Q: The target is the ECF RNA polymerase sigma-E factor from Idiomarinaceae: MFAPSDERLVKRALENNKQAWLQLVQRYEGLVFNYALRMSRSRDDALDLMQEVFVSLFRNLAGWRGDSSFKNWLMRIAYYRCIEHFRKRKEFADDYDVDQQASGSEWHDPEAVYSGQEDTQRLVAAMQQLSLEQRLVVELKFFQQLKLQEISEQIEVPLNTVKSRLYKAVDRLQEILEAV

The starting binder is a nanobody: EVQLVESGGGLVQPGGSLRLSCAASGFFFNLYYMYWVRQAPGKGLEWVSEINLYDGETKYPQSVRGRFTISRDNAKNTLYLQMNSLRPEDTAVYYCAKGLRKIPVAPSGVGLLVRGQGTLVTVSS

Predicted structure:
């Protein structure tokens, strides 16, 4: 297999090689879309978030210095775009009752949009009932497999706050998933 | 439905080692504390090990500390118990058990946990 490394693709993309950009998008599109689906309230929101992530990637590509893997660096961009996306939605929701927005239970067809095991699809739907802060710690812990200290550093809250949010999020998810 | 299928038991000499596995399905393995419990002939259930859902922190009773190691592979929905320096008193049916909620279960409450069929470990010369 002669797939180019992330480092090689990034170098070529910075040299305005459009094919290298396409290859980066193709390599990471699924990862970013699945992240966006877990963090968004609808498929349309997920597509918007994914687009924002890739736009930010293209604008900031030169900023990857190789200190971490490209995948990890990209998912940090996804995190910041997610925060900004929800900040904008909060301002919009102040004009509307956010509880009347689409929920995970109202996804257009979760099996058609989220690729994964049936158990994972149910978990993702349940995550839609969590607060943003709770959803983020679940995402970072269980889908991105960060340690609690790493989560604390990334979202810039004390370790005990990460633990408390995760405890409450897991409790809520278990209630949802154990309910009929 | 919750299913826990233990394997890896067998006959081993004192001082030997075994690795038990537990294939889990029917629930979100990542979200639960997981346990190994055992039942020696003619005795009640004994808590043997605990692993949490967070950073995989583990706890053991004094009887097995330093000899047994619990681990989990969330990608494979599999729980493991590495047993070293086995003794005749470790002879028991070993069960994989799912925690009830996100918090640990006290040792006196392990009998309430959903568990599998068990795998027999016999330590004898």
């Amino acid at each position: 297999m002669f797939a180019p490394s992330d480092e090689r693709l990034v170098k070529r993309a910075l040299e305005n090689n459009k094919q290298a950009w396409l290859q980066l998008v193709q390599r990471y599109e699924g990862l970013v879309f699945n992240y966006a689906l877990r963090m968004s309230r609808s498929r349309d929101d997920a597509l918007d978030l994914m687009q924002e992530v890739f736009v930010s990637l293209f604008r900031n590509l030169a900023g990857w210095r190789g200190d971490s893997s490209f995948k990890n660096w990209l998912m940090r961009i996804a995190y910041y775009r997610c925060i900004e996306h929800f900040r904008k939605r909060k301002e919009f929701a102040d004009d509307y009752d956010v509880d009347q927005q689409a929920s995970g239970s109202e996804w257009h067809d979760p099996e058609a949009v989220y690729s994964g095991q049936e158990d994972t699809q149910r978990l993702v739907a349940a995550m839609q009932q969590l607060s943003l802060e709770q959803r983020l710690v679940v995402e970072l812990k269980f889908f991105q497999q960060l340690k609690l200290q790493e989560i604390s550093e990334q979202i810039e809250v004390p370790l005990n706050t990460v633990k408390s949010r995760l405890y409450k999020a897991v409790d809520r998810l278990q209630e949802i998933l154990e309910a009929v | 439905e919750v299913q826990l299928v233990e394997s890896g038991g067998g006959l081993v000499q004192p001082g030997g080692s075994l690795r038990l596995s537990c294939a889990a399905s029917g629930f979100f393995f990542n979200l639960y504390y997981m346990y190994w419990v055992r039942q020696a002939p003619g005795k009640g259930l004994e808590w043997v090990s605990e692993i949490n859902l967070y950073d995989g922190e583990t706890k053991y009773p004094q009887s097995v500390r330093g000899r047994f190691t619990i681990s989990r592979d969330n990608a494979k929905n599999t729980l493991y118990l590495q047993m070293n320096s086995l003794r005749p008193e470790d002879t028991a049916v070993y069960y994989c058990a799912k925690g009830l909620r996100k918090i640990p279960v006290a040792p006196s409450g392990v009998g309430l946990l959903v568990r599998g069929q068990g795998t027999l470990v016999t330590v004898s010369s």

Numbering sequentially along each chain, where do they meet?

A: All structures and binding effects here are computed predictions, not measurements. The site is mostly helical. The binder's CDR1 loop lies against target Leu123, Phe142, Gln174 and Leu177, CDR2 reaches target Lys141, Leu148 and Val170, and CDR3 meets target Tyr167 and Asp171. Each round compares one mutation with the parent, the best design so far.

Q: What does L31T do in CDR1?

A: It is predicted to be harmful. Leu31 rests against target Phe142 and makes a backbone hydrogen bond to target Gln174, while the threonine variant cannot be placed reliably. A shorter, more polar side chain probably covers the aromatic ring less well.

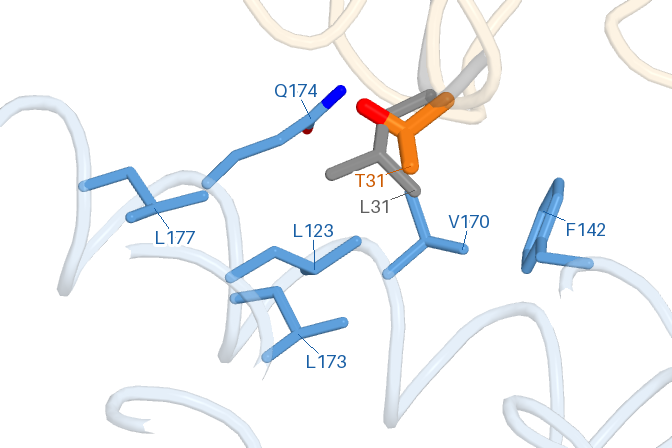
L31T overlaid on the parent's pose near target Phe142 and Gln174, with the old side chain gray, the new one orange and target residues blue. Throughout, dashed lines are the polar contacts of just the one model drawn; the discussion ignores those that don't recur across predictions.

Q: What about D55M in CDR2?

A: It scores below the parent. Asp55 forms a salt bridge with target Lys141, touches target Lys147 and Leu148, and hydrogen-bonds to the latter's backbone. Methionine yields no dependable pose, plausibly because those polar bonds need a carboxylate.

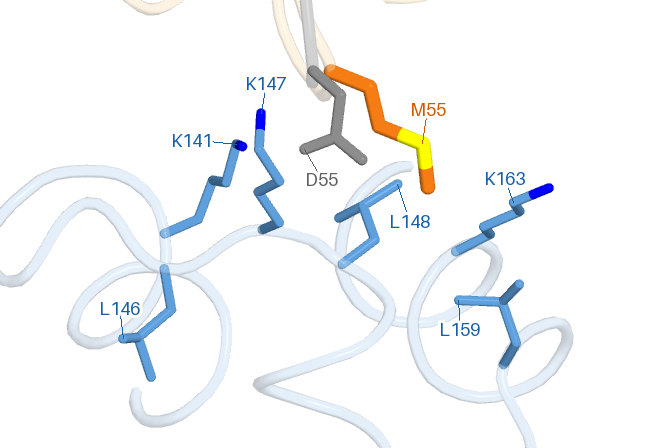
D55M overlaid on the parent's pose near target Lys141, Lys147 and Leu148.

Q: And D55W?

A: Predicted binding is weaker. The variant's placement is uncertain, but a bulky, neutral tryptophan cannot reproduce aspartate's charge pairing with target Lys141.

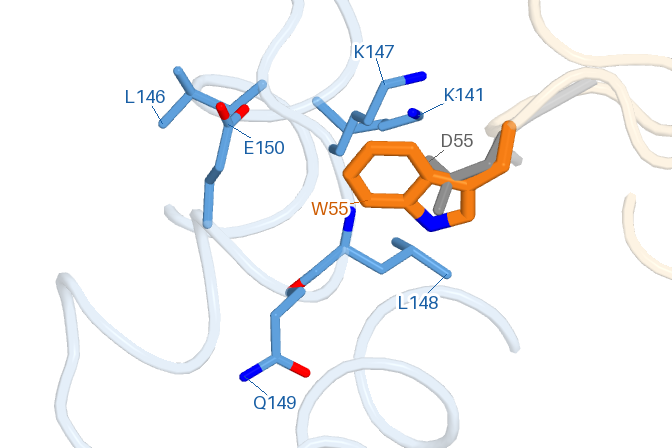
D55W overlaid on the parent's pose beside target Lys141 and Leu146 through Glu150.

Q: How does F28L fare in CDR1?

A: It ranks lower. Phe28 lies against target Asp119, Arg122, Leu123 and Leu177. Leucine is also hydrophobic, but without a trustworthy pose the cause is unclear.

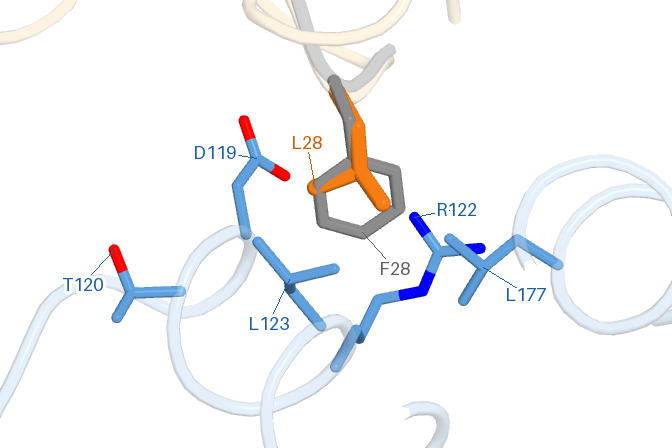
F28L near target Asp119, Arg122, Leu123 and Leu177.

Q: And F28V?

A: It ranks higher and becomes the parent. Val28 keeps target Asp119, Leu123 and Leu177 while releasing Arg122, and binder Arg101 gains contact with target Gln174. Valine's compact, branched shape may fit this patch better. Given the leucine result, shrinking the residue is not enough by itself.

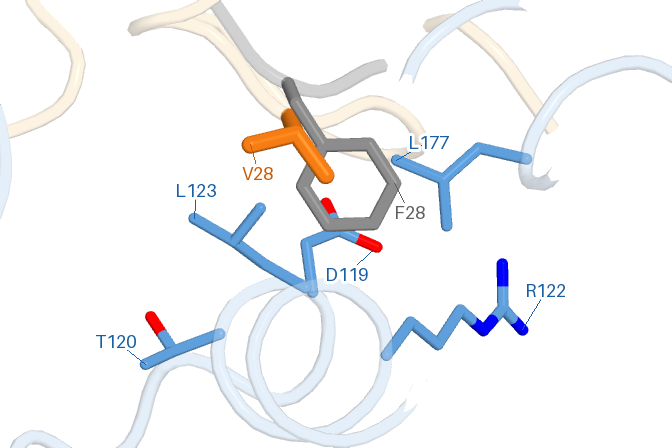
F28V near target Asp119, Arg122, Leu123 and Leu177.

Q: What happens with D55E?

A: The mutation is predicted to be harmful. Glu55 retains the salt bridge to target Lys141 and the hydrogen bond to target Leu148, and binder Tyr54 gains contact with target Tyr167. Packing against target Lys147 disappears, however, suggesting that length matters here as well as charge.

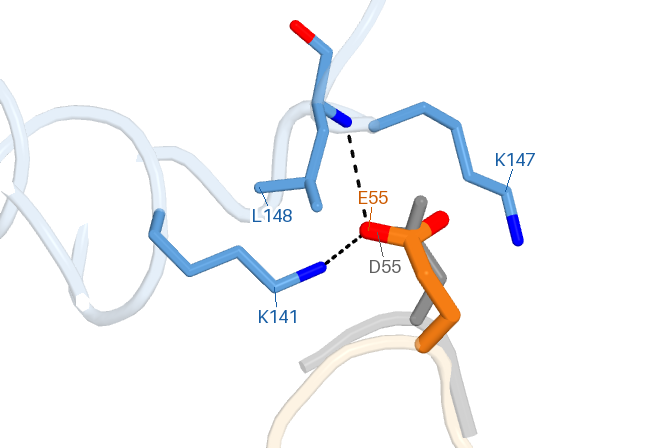
D55E beside target Lys141, Lys147 and Leu148.

Q: What does Y32K do in CDR1?

A: It scores far below the parent. Tyr32 leans on target Gln174 and hydrogen-bonds to target Glu178. Lysine could in principle pair with that glutamate, yet no reliable pose emerges. A flexible chain may be a poor substitute for a ring holding a hydroxyl in place.

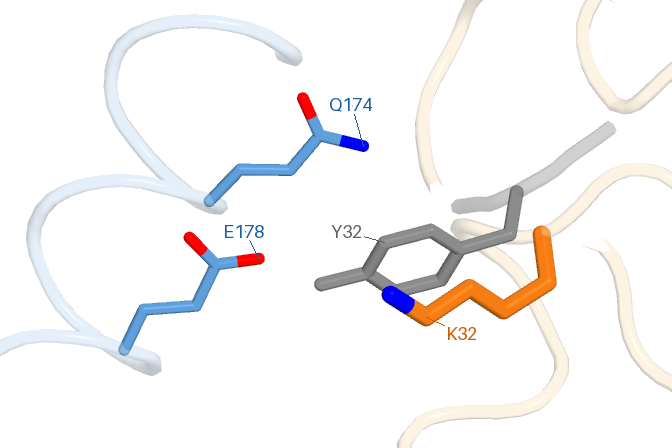
Y32K beside target Gln174 and Glu178.

Q: And L53F in CDR2?

A: Predicted binding is much weaker. Leu53 sits against target Val170, whereas the phenylalanine variant has no clear placement. The rigid ring may be too bulky for that spot.

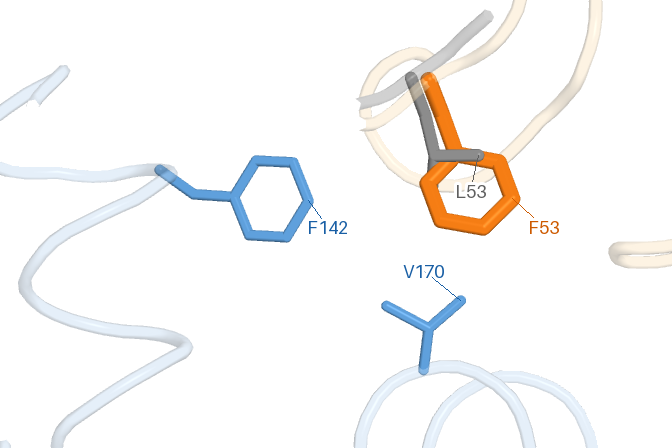
L53F near target Phe142 and Val170.

Q: How about N30M in CDR1?

A: It is predicted to be helpful and joins F28V in the parent. Asn30 touches target Phe142, and Met30 reaches target Leu123 as well. A longer, nonpolar chain likely suits these hydrophobic neighbors better than an amide, although binder Leu31 loses a contact with target Leu173.

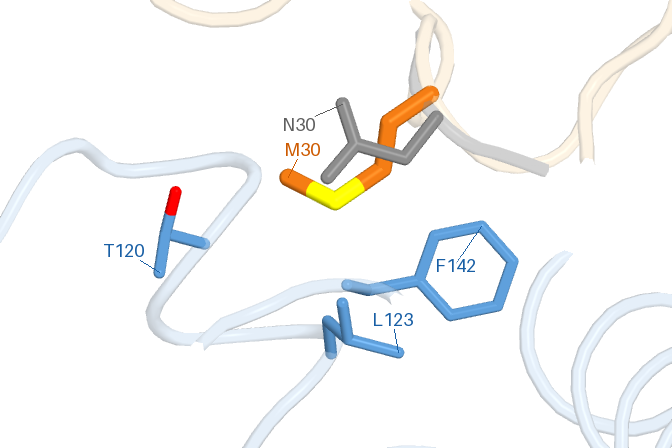
N30M near target Thr120, Leu123 and Phe142.

Q: What does K102Q change in CDR3?

A: It is predicted to be harmless, ranking about level, so the parent stays. Lys102 has a salt bridge to target Asp171 and a backbone hydrogen bond to target Gln174. Gln102 loses both, but lies against target Tyr167, Val170 and Asp171 and bonds to that tyrosine's backbone. Binder Arg101 also gains a salt bridge to target Glu178, so the changes may cancel.

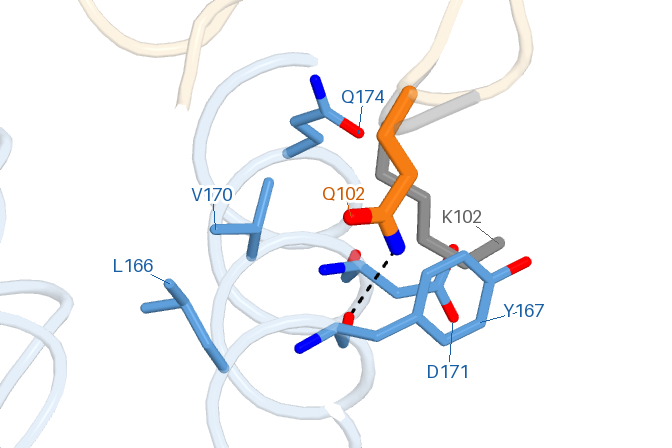
K102Q among target Tyr167, Val170, Asp171 and Gln174.

Q: Back in CDR1, what about Y32F?

A: It ranks far lower. Removing just the hydroxyl eliminates the hydrogen bond to target Glu178, and the ring only grazes target Gln174. Binder Lys102 loses contacts with target Tyr167 and Gln174, though binder Arg101 pairs with target Glu178. Together with Y32K, this suggests a need for a precisely held hydroxyl.

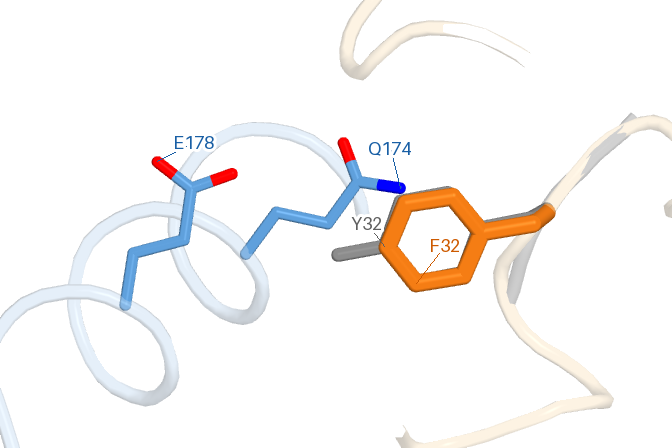
Y32F beside target Gln174 and Glu178.

Q: And Y54E in CDR2?

A: It is predicted to be very harmful. Tyr54 makes a backbone hydrogen bond to target Lys141 and rests on target Leu166, while Glu54 touches only target Leu148. Binder Leu31 regains target Leu173, but binder Asp55 loses target Lys147, and binder Lys102 loses its packing and salt bridge with target Tyr167 and Asp171, respectively. A charge probably sits poorly among these leucines.

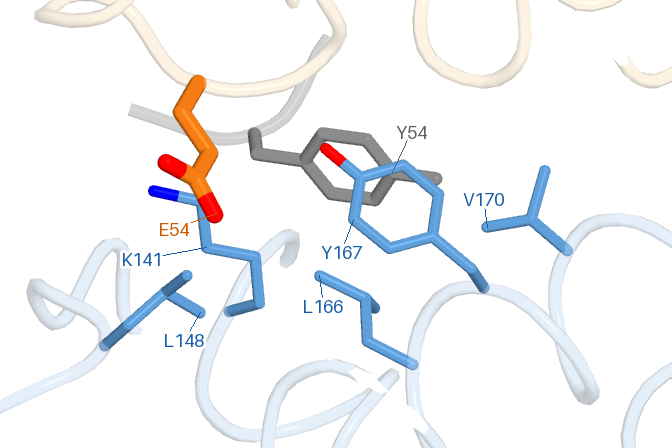
Y54E near target Lys141, Leu148 and Leu166.

Q: What happens with K98D at the base of CDR3?

A: It scores below the parent. Lys98 only brushes target Glu178, and Asp98 has no lasting target contact. Elsewhere, binder Asp55 loses its contact with target Lys147 and its bond to target Leu148, while binder Arg101 loses its salt bridge to target Asp171. The charge reversal may shift the loops indirectly.

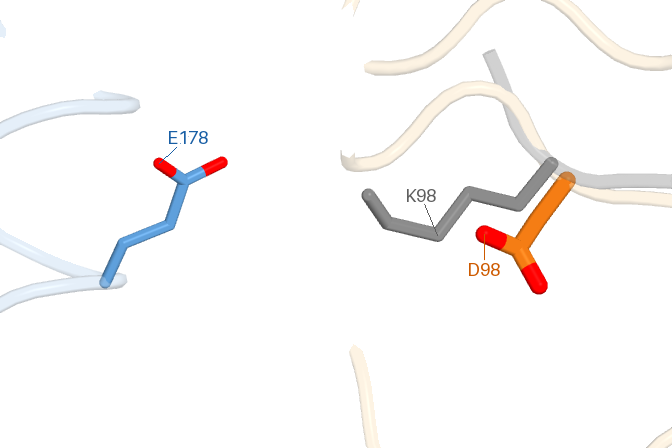
K98D near target Glu178.

Q: How does N52D fare in CDR2?

A: Predicted binding is stronger, and the mutation is carried forward with F28V+N30M. Neither Asn52 nor Asp52 touches the target steadily, so the contacts do not explain the gain.

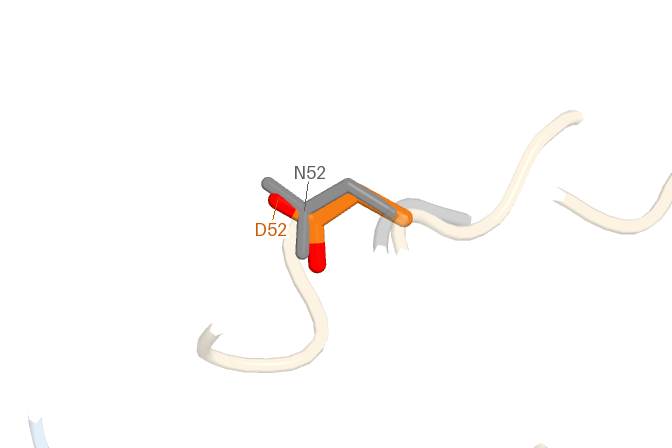
N52D, with no target residue close enough to draw.

Q: And Y33R in CDR1?

A: It ranks about the same, leaving the parent unchanged. Neither side chain holds a target contact. Binder Lys102 loses its salt bridge to target Asp171 and its bond to target Gln174, which, as with K102Q, suggests these are dispensable.

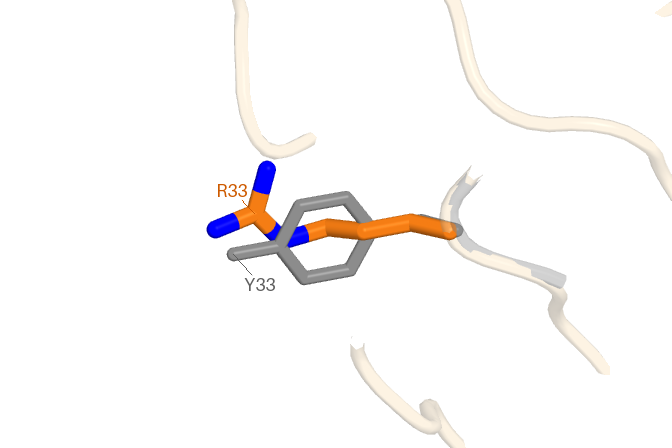
Y33R, with no target residue near enough to show.

Q: What about Y54V?

A: It ranks lower. Val54 preserves the parent's backbone bond to target Lys141 and packing against target Leu166 and Tyr167, adding Leu148. Binder Leu31 and Asp52 gain contacts with target Val170 and Tyr167, respectively. But binder Asp55 switches its salt bridge from target Lys141 to Lys163, and loses its contact with target Lys147 and its bond to Leu148. Tyrosine may help position its neighbor.

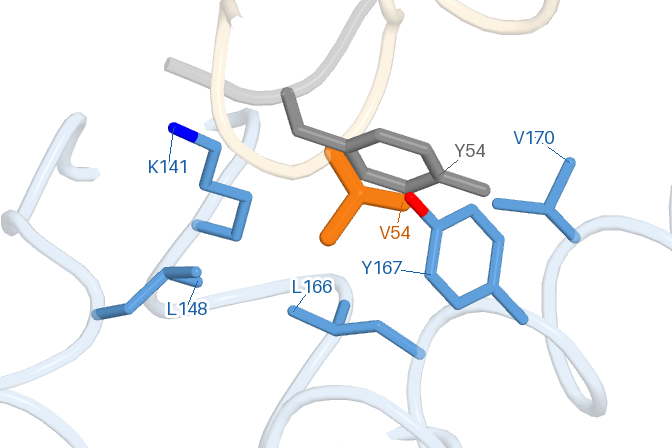
Y54V near target Lys141, Leu148, Leu166 and Tyr167.

Q: And D55V?

A: Predicted binding is far weaker. Val55 merely rests against target Leu148, with no salt bridge, hydrogen bond or contact with target Lys147. Like the other replacements here, it points to a preference for a short acidic side chain.

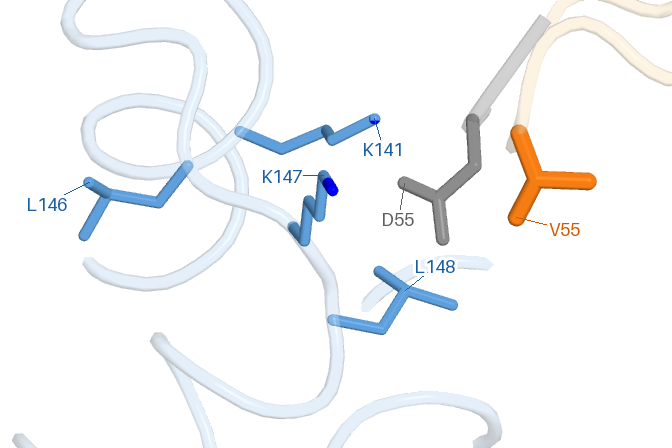
D55V beside target Lys141, Lys147 and Leu148.

Q: Which design ranks highest overall?

A: F28V+N30M+N52D, which scores far above the start and has a moderately confident predicted interface: EVQLVESGGGLVQPGGSLRLSCAASGFVFMLYYMYWVRQAPGKGLEWVSEIDLYDGETKYPQSVRGRFTISRDNAKNTLYLQMNSLRPEDTAVYYCAKGLRKIPVAPSGVGLLVRGQGTLVTVSS

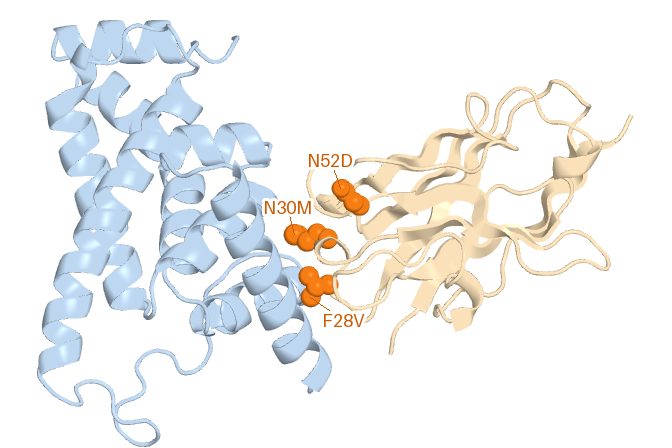
The final complex, with the target pale blue, the binder pale orange and the F28V+N30M+N52D side chains as orange spheres.

Q: So what does this target want from a binder?

A: In CDR1, the predictions favor nonpolar Val28, Met30 and Leu31 over the patch formed by target Leu123, Phe142 and Leu177, with binder Tyr32 offering its hydroxyl to target Glu178. In CDR2, they favor Leu53 against target Val170, aromatic Tyr54 against target Leu166 and Tyr167, and short, acidic Asp55 bridging target Lys141 and the Leu148 backbone. Binder Asp52 and Lys98 are preferred despite little direct contact, while positions 33 and 102 tolerate arginine and glutamine, respectively.

On the binder, the predictions disfavor leucine at 28, threonine at 31, phenylalanine at 53, an acid at 98, and every replacement tried for Tyr32, Tyr54 and Asp55, even the conservative Y32F and D55E.